The target is Family 562 protein from Pyrobaculum.

Target sequence: MYSLAHIVKCPICGIEFKPVIESVKDGETEVVCPNGHVFTIFVNNSESVLDCEIRDWERFGLLPQATQQAVLEAIQSGRVPSDLQTLMRRLKETGIVVCT

Starting binder sequence: QSKEELIALALSQLEKAINTPSPKKALFYFKNFRGIIKQRIKKEKDKKELIAIYIIGTILFIISFIKKILSQ

Structure prediction before any mutation:
Amino acid sequence: MYSLAHIVKCPICGIEFKPVIESVKDGETEVVCPNGHVFTIFVNNSESVLDCEIRDWERFGLLPQATQQAVLEAIQSGRVPSDLQTLMRRLKETGIVVCT
Amino acid sequence: QSKEELIALALSQLEKAINTPSPKKALFYFKNFRGIIKQRIKKEKDKKELIAIYIIGTILFIISFIKKILSQ
């Protein structure tokens, strides 16, 4: 079971929630809102911030301070802004950020 | 990155941990503080300063965390 990195809005009732899914794969997946409505969202694997931590603080510390703060807030909140998605993917690929 | 820069980063995380009213966010920032110090201790020949920062920072965090819990 995985929590996705971002909050989604149910198109039927408008409730905002953080989806939980059984697997994290690129592509469309079905989610169920708290009110029981089923709808499809697109999942990009690089957008997932399931349970992440900074593994290499030395390399992370070389980023601009504003960028460091934005990444830490994304990890804490589980939601990656669209303008950070490429960076987060690179941080995960390089081992600076590790997710389970 | 120098030891001084990593210590400054660790202290910035501790400051956030102490100052946030949210226990969940506080634990997140305190985990970061611990991680930075522990990572540097592995590389450092003279660990006394880092150990002192870790101990003092942990005590300060615990005091602040209890205050957050009592405010809930």

All structures and binding effects described here are computed predictions rather than measurements.

## Trial 1: F28N

F28, on the binder's second helix, rests against target L72, I75 and Q76. Replacing it with asparagine is predicted to diminish binding, so the starting design remains the parent sequence. The variant has no reliable pose. A small polar amide probably cannot cover the nonpolar L72 and I75 as the ring does.

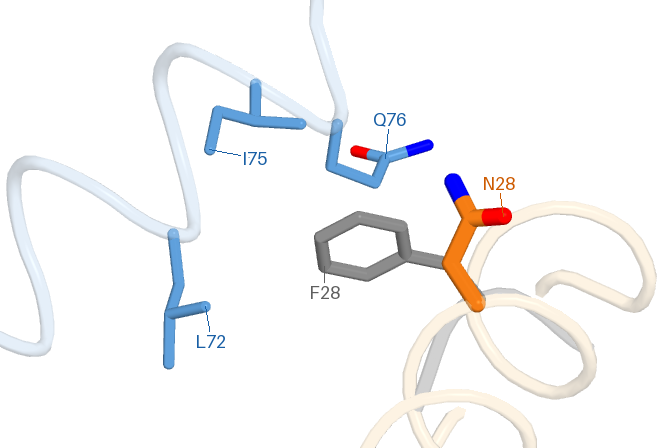
F28N is shown with target L72, I75 and Q76, with the old side chain gray, the new one orange and target residues blue. Here and below, any dashes link polar atoms that lie close in one sampled model; some don't hold up in repeat predictions, and the text doesn't count them.

## Trial 2: Q39R

Binder Q39, in helix 2, lies against target W57 and hydrogen bonds to its backbone. With arginine here, the design ranks lower than the parent sequence and is dropped. Its placement is uncertain, but the longer, charged side chain may be unable to reproduce glutamine's bonding geometry.

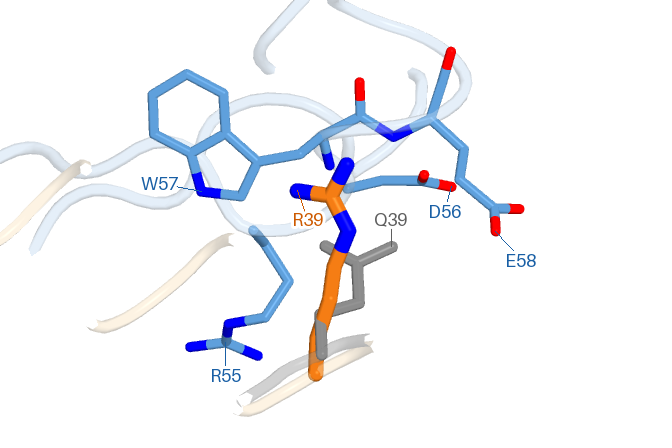
Q39R is shown on the parent sequence's pose, beside target R55, D56, W57 and E58.

## Trial 3: F28Q+G35F

Both edits fall in binder helix 2, where F28 covers target L72, I75 and Q76, and G35 only grazes target W57. The pair ranks lower and is not kept. No dependable pose emerges. Losing one ring may uncover the nonpolar patch, and adding the other may crowd W57, but the effects cannot be separated.

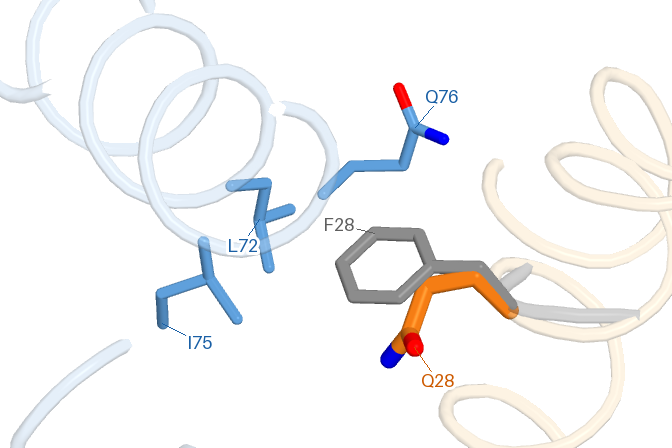
F28Q is overlaid on the earlier pose with target L72, I75 and Q76.

## Trial 4: Q39L

Leucine replaces binder Q39, which both contacts target W57 and bonds to its backbone. The edit is predicted to diminish binding, and glutamine stays. The complex cannot be modelled with confidence. Leucine is similar in size but has no polar group, which suggests that nonpolar contact alone is not enough here.

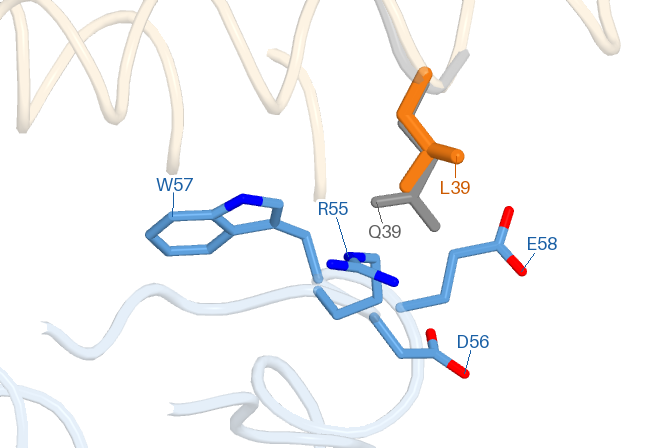
Q39L is overlaid on the earlier pose with target R55, D56, W57 and E58.

## Trial 5: Q1N

Q1, in the binder's N-terminal loop, makes only glancing contact with target E58 and G61. Shortening it to asparagine is predicted to boost binding, and Q1N enters the parent sequence.

N1 just brushes target L62, while binder Q39 gains a hydrogen bond and close contact with target D56. Since N1 touches so little, the benefit may come indirectly, through a small adjustment in how the binder sits.

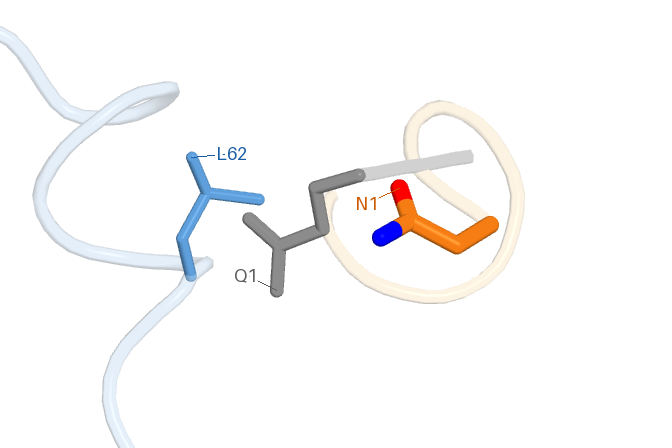
Q1N is shown in the new pose beside target L62.

## Trial 6: F28Y

This edit adds a hydroxyl to binder F28, which in the current parent sequence leans on target I75 and Q76. The variant ranks far lower and is discarded. It has no trustworthy pose. An aromatic ring is apparently not sufficient, perhaps because the hydroxyl lacks room or a hydrogen-bond partner.

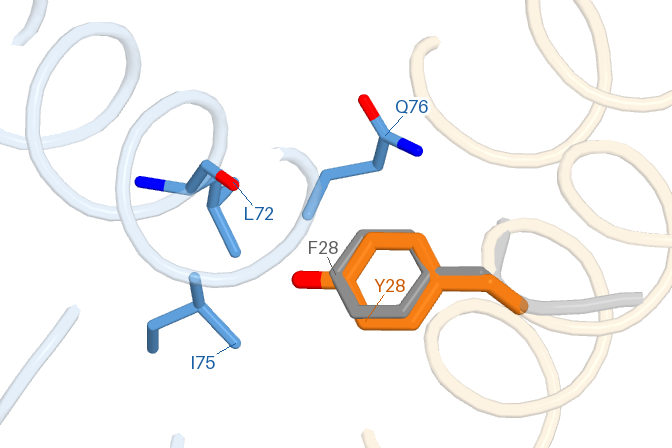
F28Y is overlaid on the earlier pose with target L72, I75 and Q76.

## Trial 7: I36V

Binder I36, in helix 2, sits against target W57, and valine trims it by one carbon. This is predicted to diminish binding, so isoleucine is retained.

V36 still meets W57, but the binder shifts. Its N1 now contacts target P64 and hydrogen bonds to the backbone of L63 and Q65. Meanwhile, binder L9 leaves target W57, binder K25 leaves target Q76, and binder K16 loses its hydrogen bond to target Q69. Isoleucine's extra bulk may hold the orientation that lets both helices engage.

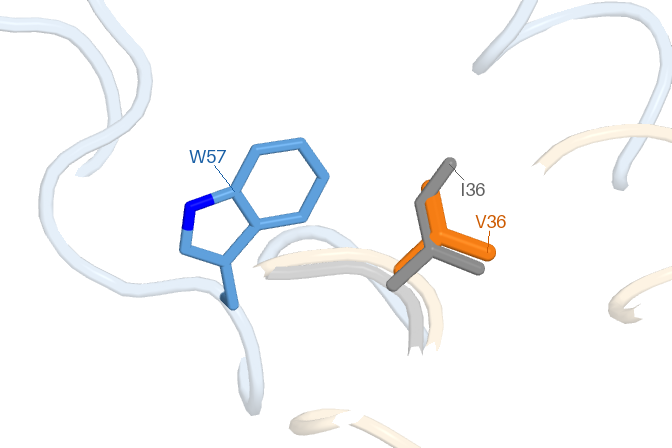
I36V is shown in the new pose with target W57.

## Trial 8: S12R

Arginine replaces S12, a residue in binder helix 1 with no consistent target contact. The design ranks higher and becomes the parent sequence.

R12 lightly touches target Q65 and Q68, while the hydrogen bonds from binder K16 to target Q69 and from binder Q39 to target D56 disappear. Greater reach toward the target's glutamines may help, though the contacts do not clearly explain the gain.

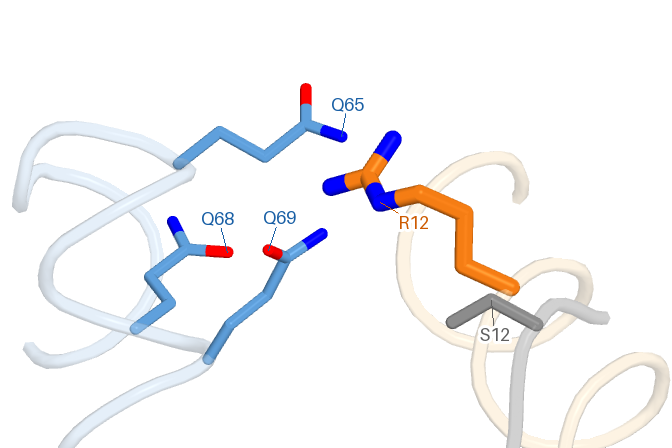
S12R is shown with target Q65, Q68 and Q69.

## Trial 9: Q13N

Binder Q13, in helix 1, skims target L72. Changing it to asparagine is predicted to diminish binding sharply, and the parent sequence stands. N13 makes similarly faint contact with L72, but the binder as a whole moves. The local contacts do not account for so large a loss, which may instead reflect the altered pose.

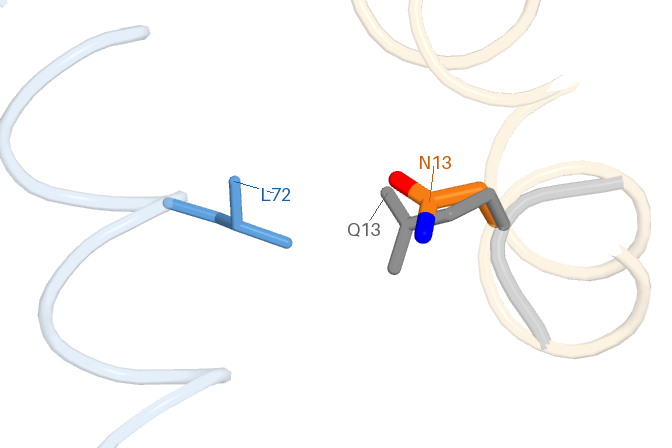
Q13N is shown next to target L72.

## Trial 10: G35K

This edit puts a long, positive side chain at binder G35, on the fringe of target W57. Predicted binding is essentially unchanged, and the edit is not carried forward.

K35 lies along W57 and forms a salt bridge with target E53, and binder R12 gains a hydrogen bond to target Q68. However, binder K31 loses its own salt bridge to E53. One lysine seems to take over from the other, which could explain the lack of net benefit.

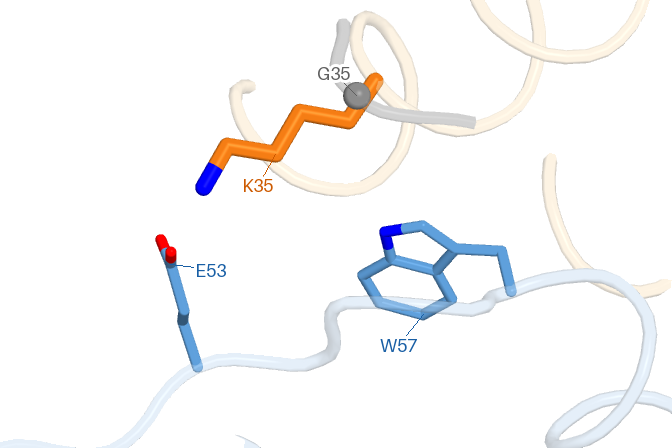
G35K is shown with target E53 and W57.

## Trial 11: N1Q+L6T

In the parent sequence, binder N1 now hydrogen bonds to the backbone of target E58 and contacts target L62. Binder L6, in helix 1, rests on target W57 and E58. With glutamine and threonine in their places, the design ranks far lower and is set aside.

The variant cannot be placed reliably. N1Q reverses an earlier favorable edit, and L6T removes nonpolar surface beside W57, so either or both could be responsible.

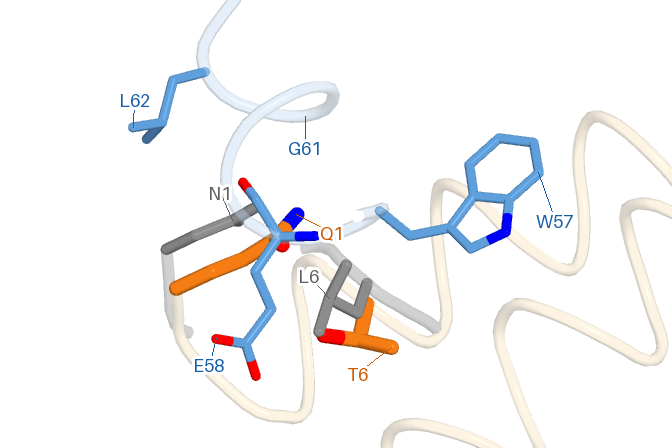
N1Q+L6T is overlaid on the earlier pose with target W57, E58, G61 and L62.

## Trial 12: N32L

Binder N32, in helix 2, is nestled against target W57. Leucine here is predicted to diminish binding greatly, so asparagine stays. There is no convincing pose to inspect. Although leucine often pairs well with tryptophan, this spot may require the smaller size or polarity of the amide.

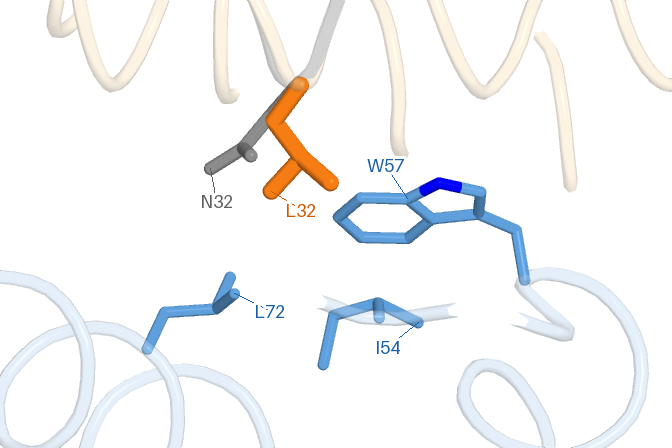
N32L is overlaid on the earlier pose with target I54, W57 and L72.

## Trial 13: F28R

Arginine takes the place of binder F28, whose ring spans target L72, I75 and Q76. The variant ranks far lower than the parent sequence and is dropped. Its binding geometry is unresolved, but a charge is probably costly against this largely nonpolar patch. As with asparagine, glutamine and tyrosine, the replacement is more polar than phenylalanine and differs in shape.

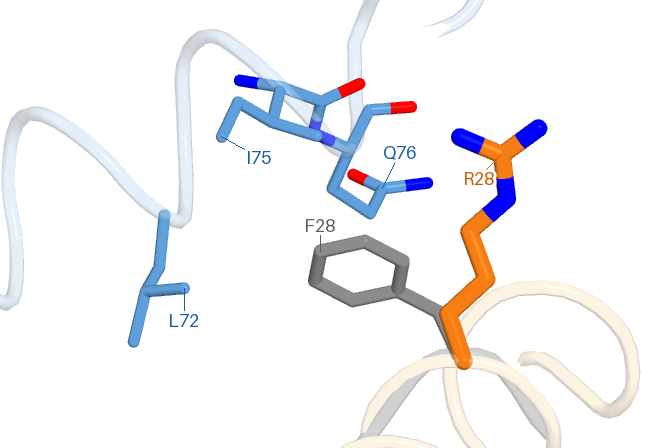
F28R is overlaid on the earlier pose with target L72, I75 and Q76.

## Trial 14: K16Q

Binder K16, in helix 1, is by now only in marginal contact with target Q69. Swapping it for glutamine is predicted to boost binding, and the edit joins the parent sequence.

Q16 hydrogen bonds to Q69, and binder R12 gains a hydrogen bond to target Q68. A neutral amide that can both donate and accept hydrogen bonds plausibly suits this glutamine-rich surface better than a flexible, charged lysine.

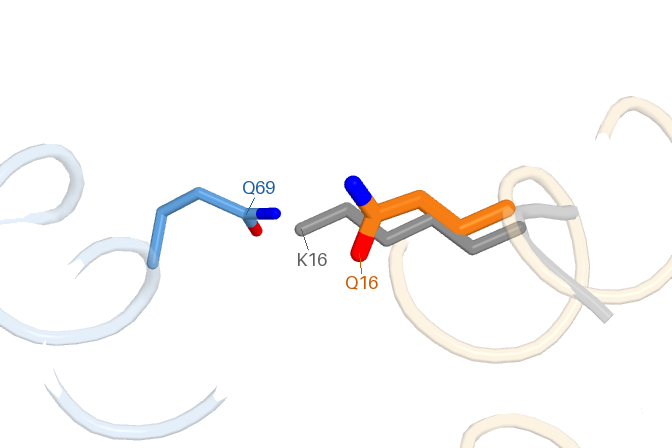
K16Q is shown with target Q69.

## Trial 15: K25M+N32L

In binder helix 2, K25 lies against target Q76 and N32 against target W57. Making both nonpolar gives a design that ranks far lower, and neither edit is kept. No pose is well supported. N32L alone causes a large predicted loss in trial 12 and is probably enough to explain this one, leaving the effect of K25M unknown.

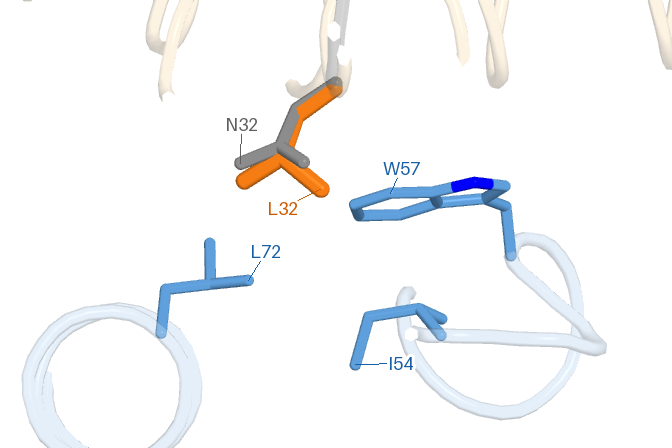
The N32L edit of this pair is overlaid on the earlier pose with target I54, W57 and L72.

## Trial 16: L6I+G35E

Binder L6 contacts target W57 and E58, while binder G35 scarcely reaches W57. Together, isoleucine and glutamate at these positions are predicted to boost binding, and both enter the parent sequence.

I6 keeps only the E58 contact, and E35 stays at the edge of W57. Binder N1 and Q39 gain hydrogen bonds to the backbone of target E58 and R55, respectively. Binder L9 loses contact with W57, and binder R12 loses its bond to target Q68. The new backbone bonds may outweigh these losses, and replacing glycine may steady helix 2, but neither edit can be credited alone.

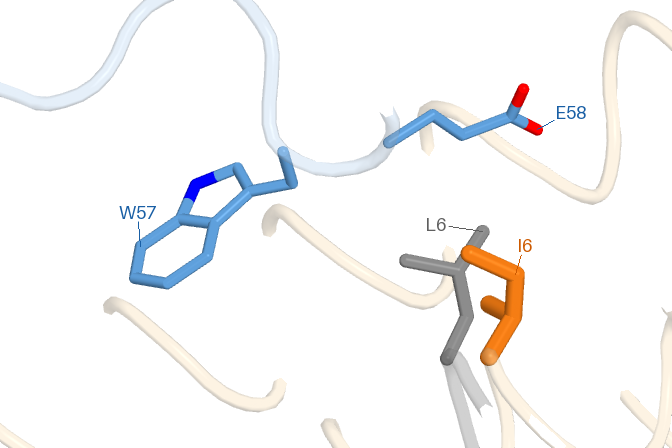
L6I is shown with target W57 and E58.

## Final design

The best design carries Q1N+L6I+S12R+K16Q+G35E. It ranks far higher than the starting binder, and its interface is predicted with confidence.

Final binder sequence: NSKEEIIALALRQLEQAINTPSPKKALFYFKNFREIIKQRIKKEKDKKELIAIYIIGTILFIISFIKKILSQ

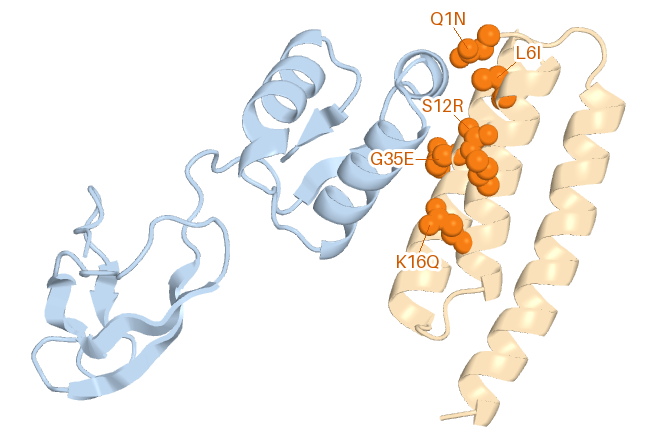
The final complex is shown with the target pale blue, the binder pale orange and side chains that differ from the start as orange spheres.

## What the target wants

The predictions favor a binder whose helix 2 carries the interface. Binder F28 covers target L72, I75 and Q76, and no tested replacement matches it. Around target W57, the preferred binder residues are a compact amide at N32, the full bulk of I36, and Q39, which hydrogen bonds to the backbone of target R55 and W57. Positive side chains flank this core, with binder K31 pairing with target E53, and binder R40 and K43 with target E58, though no edit tests these three directly.

The favored edits lie around that core. Near the target's glutamines, the predictions prefer a long arginine at binder position 12 and a hydrogen-bonding glutamine at 16. They also prefer asparagine at position 1, and isoleucine at 6 together with glutamate at 35.

They argue against adding polarity at binder position 28, placing leucine at 32, placing leucine or arginine at 39, and shortening I36 or Q13. Extra contacts do not guarantee stronger predicted binding when they displace existing ones or shift the pose.